# A nanobody against a plant KH domain protein

Our target is a KH domain-containing protein from the flowering plants of the Pentapetalae, annotated as ATP-dependent RNA helicase PRP5/DDX46/KHDC4, and we may be looking at just one domain of it. The site spans a helical stretch, a strand and the adjoining loops.

Here is the target: MNGGYGVEELEINDFPQNARWRLTRKETLAPISEWTGAAISTRGQYFAPGRIPGPGERKLYLFIEGPNEQSAKKAKSELKRVLEDIMKQTLQSASHPGKNNFIETRLPSENGHEVA

And here is our starting nanobody: QVQLQQSGGGLVQAGGSLRLSCAASGRTSDIYSTGWFRQAPGKEREFVGGINYNGSTITYADSVRGRFTISRDDAKATVYLQMNSLKPEDTAVYYCATSDSDYGGDYEGAYDIWGQGTQVTVSS

This is the structural model for those sequences.
């Protein structure tokens, strides 16, 4: 009998809307769930800058649960990698002069050491 | 492909209640989230609220928070919008829409399939 489920969480509230949308698409989540064995769902709700969660409310995050801790951790790691890729594309788009909202968002990952 | 059938609109006096239904058919396993939008005459369509695949996140626009409740019945593949304490400014055509994202939020572009619309009229 499995000794217990693994649970991980990944906050996504403060990333740009496009990044949150792309990360949560079926084409993104389903392959990760399939190879890691973890279930991934959104929880909480979106809070725009300056809004504070009330009692019992949480900012938007991904809830990750697997049959064991390794499954959940692998899923979280892969979600972080995908989010980094999305953010690279977002920063590249923000460098165009006609779109004047440069958004600098730091991924919630270890020290920003990037995949080369 | 997914198809959405809406029902439950109508005319109601201010302070009253209505429940809208959004029934999905076809490949409903492709649905990850459902959102409700509304459009009053002469205005842009606006987000009302949404619910993700398993109901673990439910979001509301500030204008309806505390008055509207979204729920779902998985056996019927149906999402509901319960509207309480209705005001004349709630008068609009209400649309449900589905997304292949577990979180579409208030981003209209995340929603691929739209219902036909249901008129809600709130008289003063």
């Amino acid at each position: 009998m499995n000794g217990g489920y693994g649970v991980e969480e990944l906050e996504i509230n403060d990333f740009p809307q496009n990044a949150r949308w792309r990360l949560t698409r079926k084409e993104t989540l389903a392959p990760i769930s399939e190879w890691t064995g973890a279930a991934i769902s959104t929880r909480g709700q979106y809070f725009a800058p300056g809004r504070i969660p009330g009692p019992g409310e949480r900012k938007l995050y991904l809830f990750i649960e697997g049959p064991n801790e390794q499954s959940a951790k692998k899923a979280k790691s892969e979600l972080k990698r995908v989010l980094e890729d999305i953010m690279k594309q977002t920063l590249q788009s923000a460098s165009h002069p006609g779109k004047n909202n440069f958004i600098e968002t730091r991924l919630p990952s270890e020290n920003g050491h990037e995949v080369a | 492909q997914v198809q959405l059938q809406q029902s439950g609109g109508g005319l109601v006096q201010a302070g009253g209640s209505l429940r809208l239904s959004c029934a999905a058919s076809g490949r409903t396993s492709d649905i990850y989230s459902t959102g409700w939008f509304r459009q009053a005459p002469g205005k842009e369509r606006e987000f009302v609220g949404g619910i993700n695949y398993n109901g673990s996140t439910i979001t509301y626009a500030d204008s309806v928070r505390g008055r509207f409740t979204i729920s779902r019945d998985d056996a019927k593949a149906t999402v509901y919008l319960q509207m309480n304490s209705l005001k004349p400014e709630d008068t609009a055509v209400y649309y449900c829409a589905t997304s292949d994202s577990d979180y579409g939020g208030d981003y209209e572009g995340a929603y691929d399939i739209w219902g036909q619309g249901t008129q809600v009229t709130v008289s003063s």

Numbering runs sequentially along each chain, with no antibody scheme. Everything I say about structures and binding comes from computed models, and none of it is measured.

At the outset, the binder's CDR1 meets target K26, and CDR2 lies against target T42 and R43. CDR3 reaches from that strand across T24 and R25 to the helix bearing Q17 and W21. Each round makes substitutions in the best design so far, which I call the parent.

## The T42 strand and the surface around T24

We begin with S56E, which would seem to leave predicted affinity where it was. The CDR2 serine hydrogen-bonds to the backbone of target T42 and rests against R43. Glutamate trades those contacts for a salt bridge to R43, apparently an even exchange, and we keep the serine.

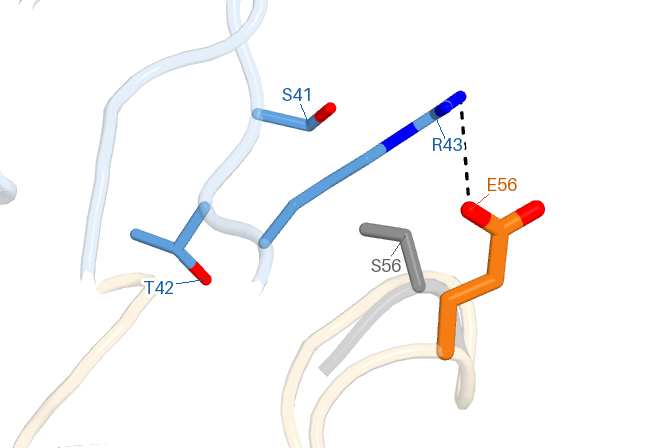
S56E beside target S41, T42 and R43, with the old side chain gray, the new one orange and target residues blue. Throughout, dashed lines are the polar contacts of just the one model drawn; the description keeps to bonds found in a majority of the models.

Round two, T59L+D102S, presumably makes a binder inferior to the parent. Binder T59 only grazes target Q45, whereas D102 hydrogen-bonds to the T24 backbone and to both backbone and side chain of T42. The variant cannot be placed reliably. I suspect the loss of aspartate, but the pair doesn't let us assign blame.

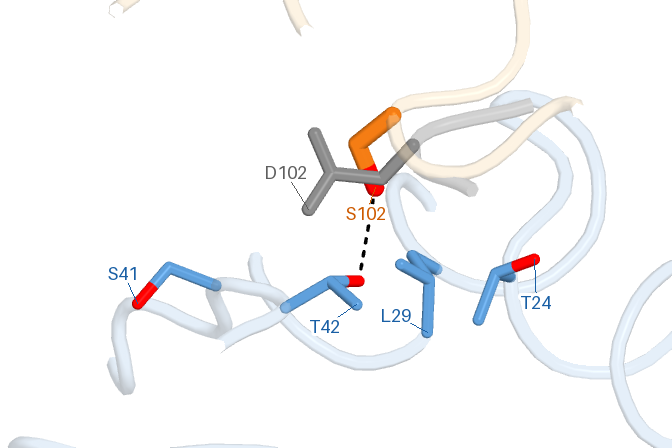
D102S with target T24, L29, S41 and T42.

For D100E, the computed call is worse. Both acids form a salt bridge to target R25 and a backbone hydrogen bond to K26. Glutamate's extra methylene may strain the fit, but the contacts themselves don't explain the drop.

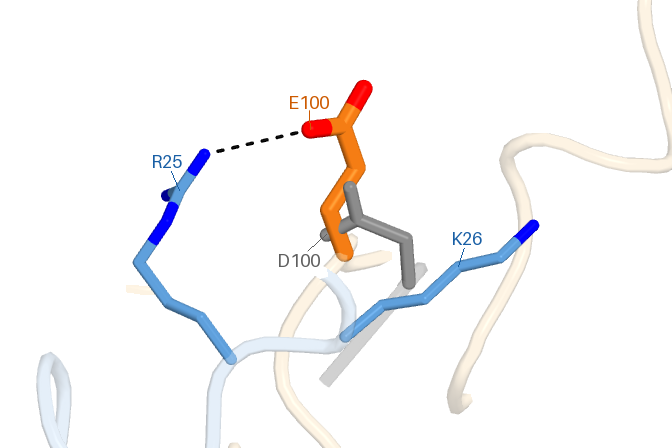
D100E beside target R25 and K26.

Next we build S101K, and it is predicted to be the weaker binder. The serine hydrogen-bonds to target T24 and lies against R25; with lysine, no dependable pose emerges. A long, positive side chain is plausibly a poor fit beside R25 and K26.

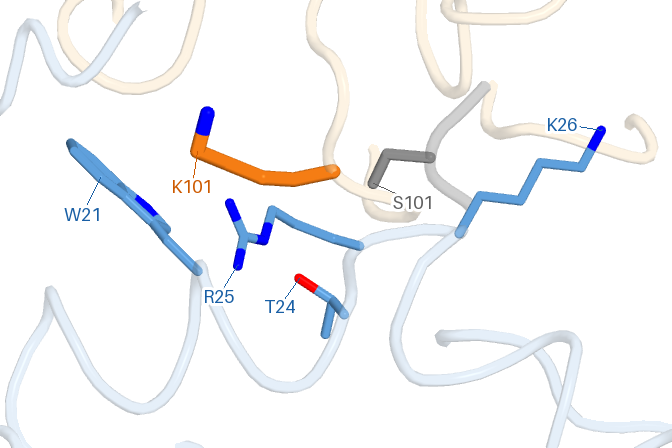
S101K among target W21, T24, R25 and K26.

With N52F+Y107D, a great deal of predicted affinity is lost. Binder N52 hydrogen-bonds to target T42, and Y107 leans on Q17 and W21. We remove a polar partner from the strand and put a charge by an aromatic ring, and the pose becomes uncertain. Either substitution could be responsible.

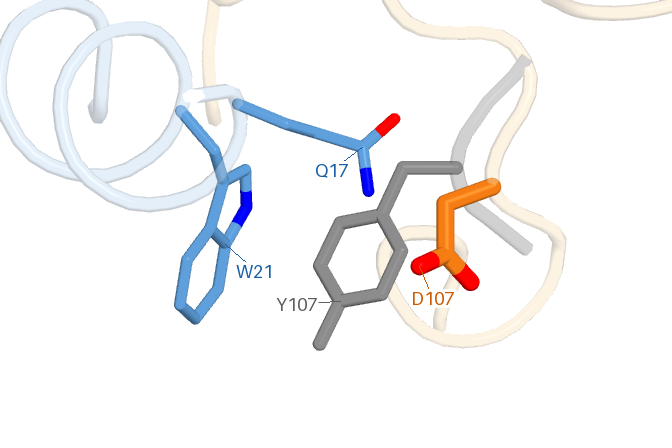
Y107D laid onto the parent's pose, beside target Q17 and W21.

The modelled interaction of Y103N loses strength against the parent. Tyrosine covers target T24, T42 and L60, and its backbone hydrogen-bonds to T24. Asparagine keeps T42 and L60 but lets go of T24, probably because it is too small to span the patch. Our parent is still the starting design.

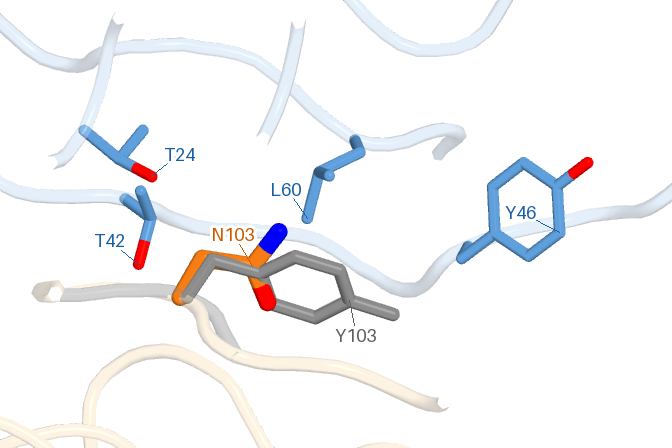
Y103N with target T24, T42, Y46 and L60.

## The K26 patch, the W21 helix and the middle of CDR3

Round seven, Y32W+G109R, appears to leave predicted affinity higher. In CDR1, tyrosine rests on target K26, and the larger tryptophan reaches L29 as well. In CDR3, a glycine that hardly meets W21 becomes an arginine lying against the target's F102. The salt bridge from binder D62 to target R51 disappears. Both substitutions add packing, so we can't divide the credit, and both go into the new parent.

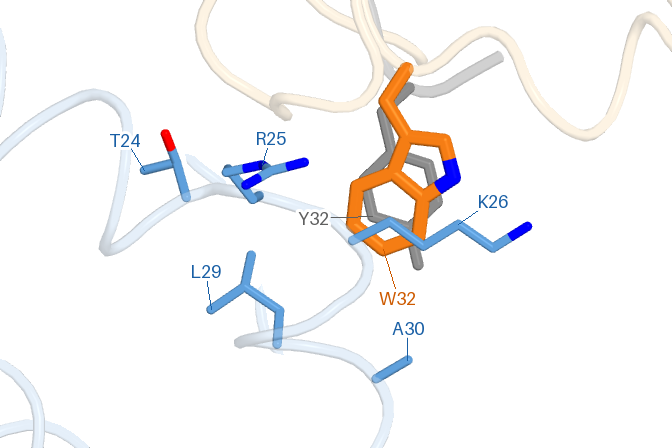
Y32W near target T24, R25, K26, L29 and A30.

Y103H+Y107W presumably makes a far inferior binder. The tyrosine at 103 sits on target T24 and L60, while histidine only brushes W21, T42 and L60. The tyrosine at 107 covers Q17, N18 and W21, while tryptophan finds no lasting contact. The binder shifts, and its N52 and S56 lose their hydrogen bonds to the T42 backbone. New contacts, including a salt bridge from binder D106 to target R20, evidently don't compensate.

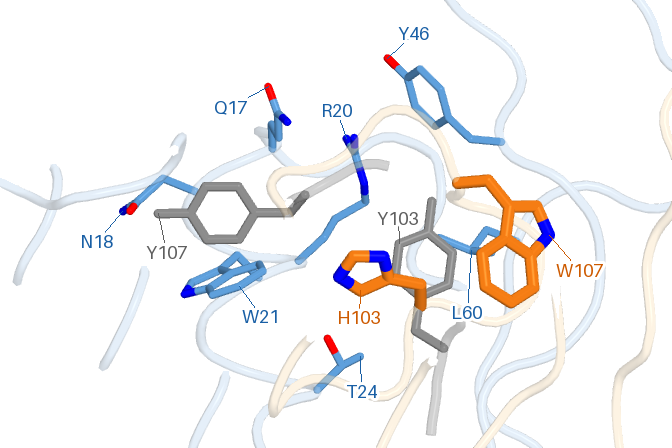
Y103H+Y107W with target Q17, N18, R20, W21, T24, Y46 and L60.

For D106G+Y107A, the computed call is much worse. Position 106 skims target Q17 either way, but alanine at 107 keeps only Q17, giving up N18 and W21. The D62 salt bridge to target R51 returns without rescuing it. Uncovering W21 is a likely cost, though glycine may also loosen the loop.

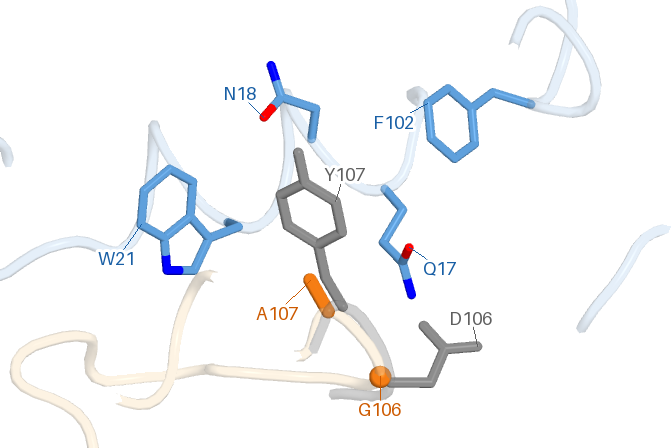
D106G+Y107A near target Q17, N18, W21 and F102.

Now we make D102Y alone, and it is predicted to be a far weaker binder. The aspartate ties target T24 to T42 through hydrogen bonds, and with tyrosine the model finds no trustworthy pose. A bulky ring presumably cannot stand in for a compact carboxylate here.

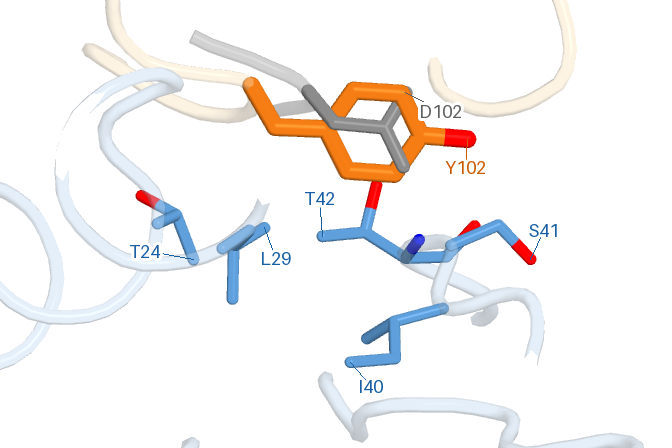
D102Y among target T24, L29, I40, S41 and T42.

With A110Y, predicted affinity is neither gained nor lost. Alanine touches target W21; tyrosine also reaches Q17 and hydrogen-bonds to N18. But notice that binder Y107 loses its hold on W21. The rings may be competing for one surface, and alanine stays.

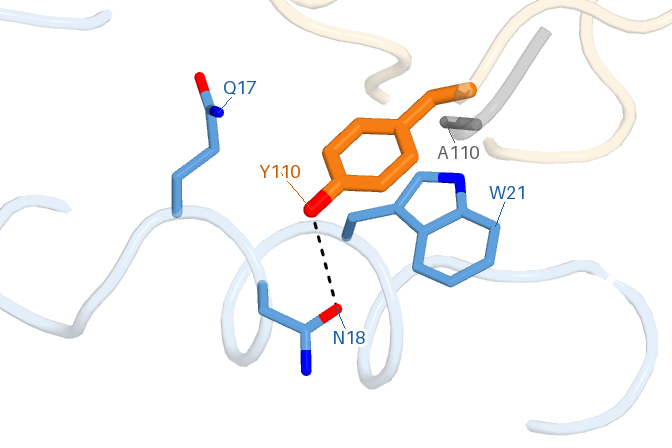
A110Y beside target Q17, N18 and W21.

The modelled interaction of Y107L gains strength over the parent. Leucine keeps target Q17 and W21 and gives up N18, which now hydrogen-bonds to binder R109. My inference is that leucine is big enough to cover the tryptophan while leaving room for the arginine. We carry it forward.

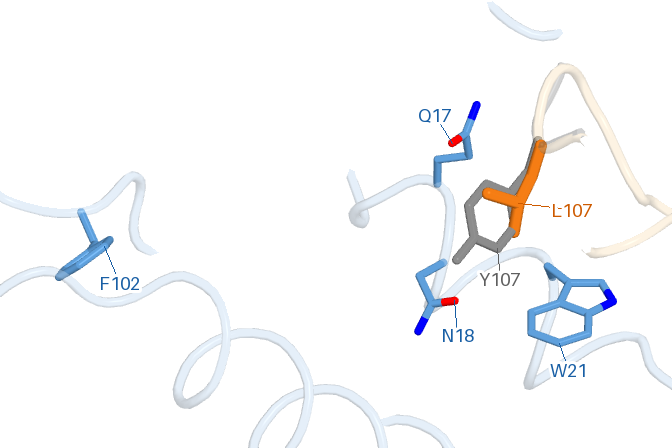
Y107L with target Q17, N18, W21 and F102.

## The R43 edge and the fit of CDR3

We return to S56E, and on this parent it would seem to leave predicted affinity lower. Again the hydrogen bond to the target's T42 backbone gives way to a salt bridge with R43. Other contacts appear, including binder D62 with target R51 and binder R65 with Q45, so the contacts don't readily explain the decline. The same substitution can fare differently in a different background.

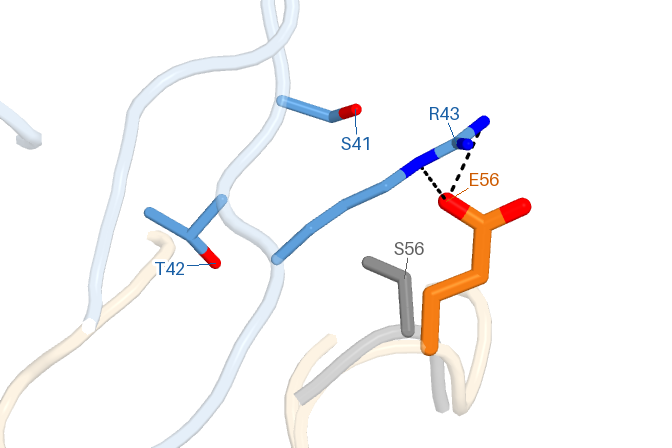
S56E against target S41, T42 and R43.

S101A presumably makes a binder superior to the parent. Serine's hydrogen bonds to target T24 go, and alanine simply nestles against T24 and R25. The neighbours adjust: binder D102 gains a backbone hydrogen bond to T42, while Y103 picks up Y46 and loses its T42 packing and its hydrogen bond to T24. Small size may matter more here than a hydroxyl. Alanine joins the parent.

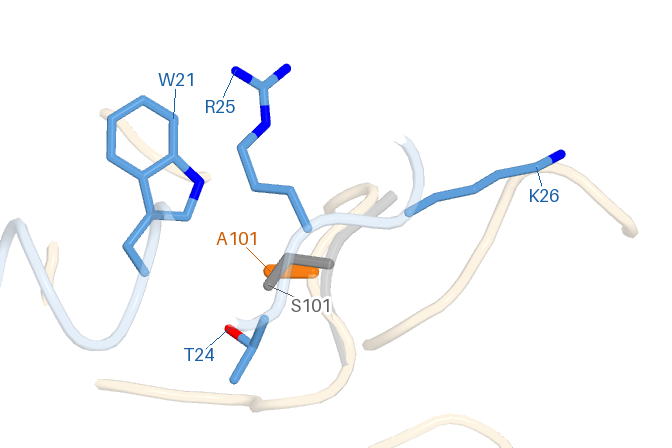
S101A among target W21, T24, R25 and K26.

For L107V, the computed call is worse. Both side chains touch target Q17 and W21, though over in CDR1, W32 loses target L29. The shorter valine perhaps covers the helix less well and lets the binder tilt.

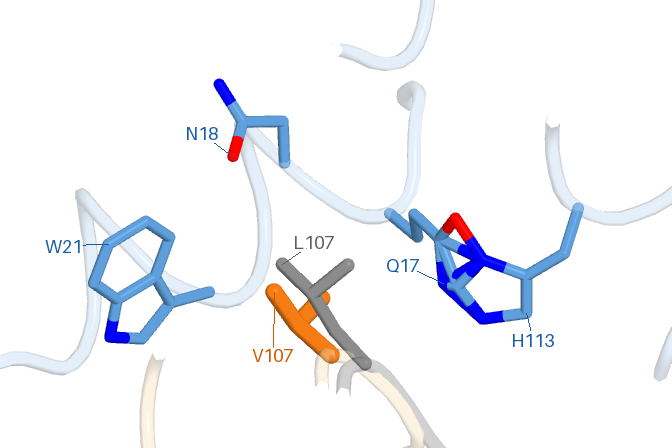
L107V with target Q17, N18, W21 and H113.

We then build A101L, and it is predicted to be a far weaker binder. Alanine fits against target T24 and R25, whereas leucine leaves us without a reliable pose. Together with lysine's result, that suggests a tight limit on size, even for an uncharged residue.

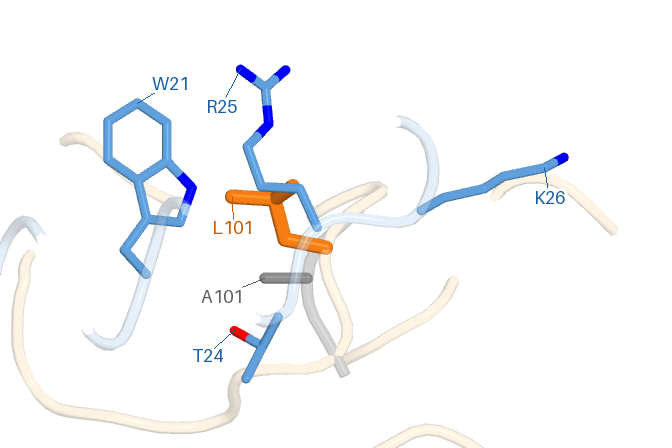
A101L laid onto the parent's pose, with target W21, T24, R25 and K26.

When D100E comes up again, much predicted affinity is lost. The backbone hydrogen bond to target K26 survives, but this time the R25 salt bridge breaks and the carboxylate sits near target E27, a like charge. Binder Y103 also loses Y46. In both backgrounds, aspartate's shorter reach seems the better match.

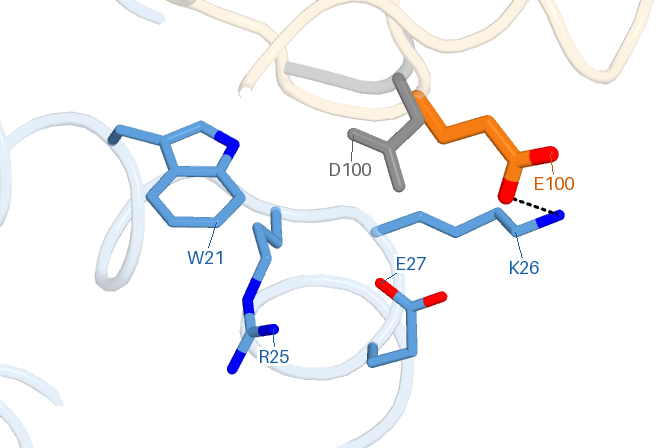
D100E near target W21, R25, K26 and E27.

The modelled interaction of D106N loses strength against the parent. Aspartate now hydrogen-bonds to target Q17, while asparagine only skirts Q17 and R20. Their shapes are similar, so the negative charge probably helps, as an acceptor for Q17 and a complement to nearby R20.

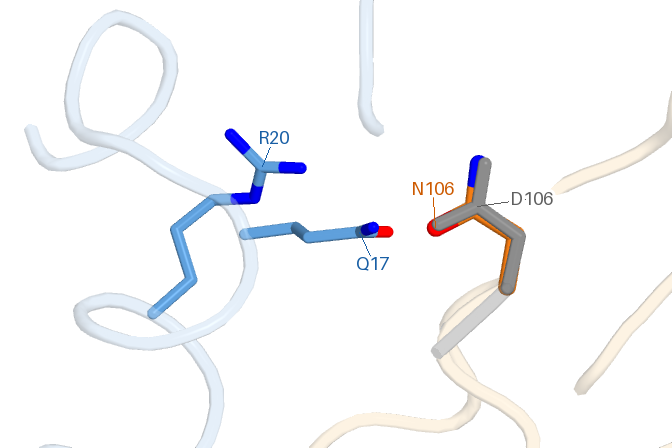
D106N beside target Q17 and R20.

N54D+S56E would seem to leave predicted affinity lower. Binder N54 has no persistent contact, and aspartate there forms a salt bridge with target R43. Glutamate at 56 merely rests on R43, giving up serine's hydrogen bond to the T42 backbone. Binder T57 gains hydrogen bonds to the T42 and R43 backbone, yet the trade doesn't pay. The acids may compete for one arginine, though we never see N54D alone.

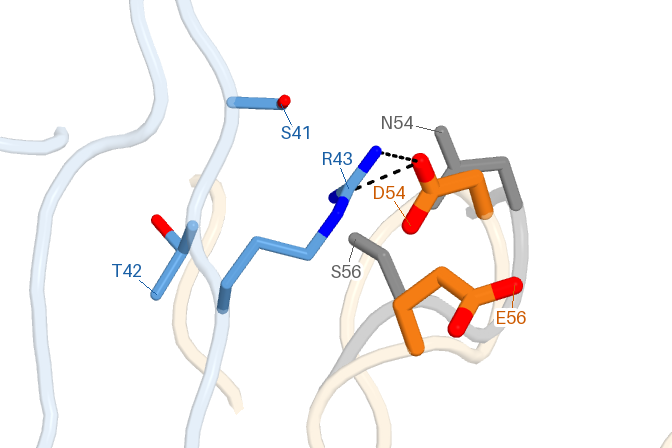
N54D+S56E with target S41, T42 and R43.

## What this surface asks of a binder

The best design overall carries Y32W+S101A+Y107L+G109R. It is predicted to bind far better than the starting nanobody, and its modelled interface is confident.

Here is its sequence: QVQLQQSGGGLVQAGGSLRLSCAASGRTSDIWSTGWFRQAPGKEREFVGGINYNGSTITYADSVRGRFTISRDDAKATVYLQMNSLKPEDTAVYYCATSDADYGGDLERAYDIWGQGTQVTVSS

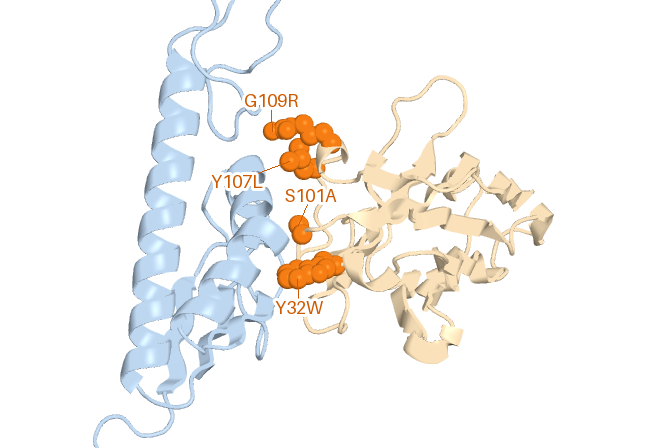
The whole final complex, with the target pale blue, the binder pale orange and side chains that differ from the start as orange spheres.

So what do the predictions favor? At the centre, they favor a closely fitted CDR3: aspartate at 100 for target R25, a small alanine at 101 against T24 and R25, and aspartate at 102 linking T24 and T42. Tyrosine at 103 spreads over target R20, T24, Y46 and L60.

On the helix, they favor aspartate at 106 for target Q17 and a medium-sized hydrophobe, leucine, at 107 for Q17 and W21, with alanine sufficient at 110. Tryptophan at 32, on target K26 and L29, and arginine at 109, by target N18, are supported as a pair. Binder D30 keeps its salt bridge to K26, and S56 and T57 hold the target backbone at T42 and G44, although we never vary D30 or T57.

The models argue against bulk at 101 or 102, a longer acid at 100, a neutral amide at 106, and shrinking Y103 or L107. They also give no reward for adding acids opposite target R43. On this basic surface, a side chain's size and placement appear to count for more than an extra salt bridge.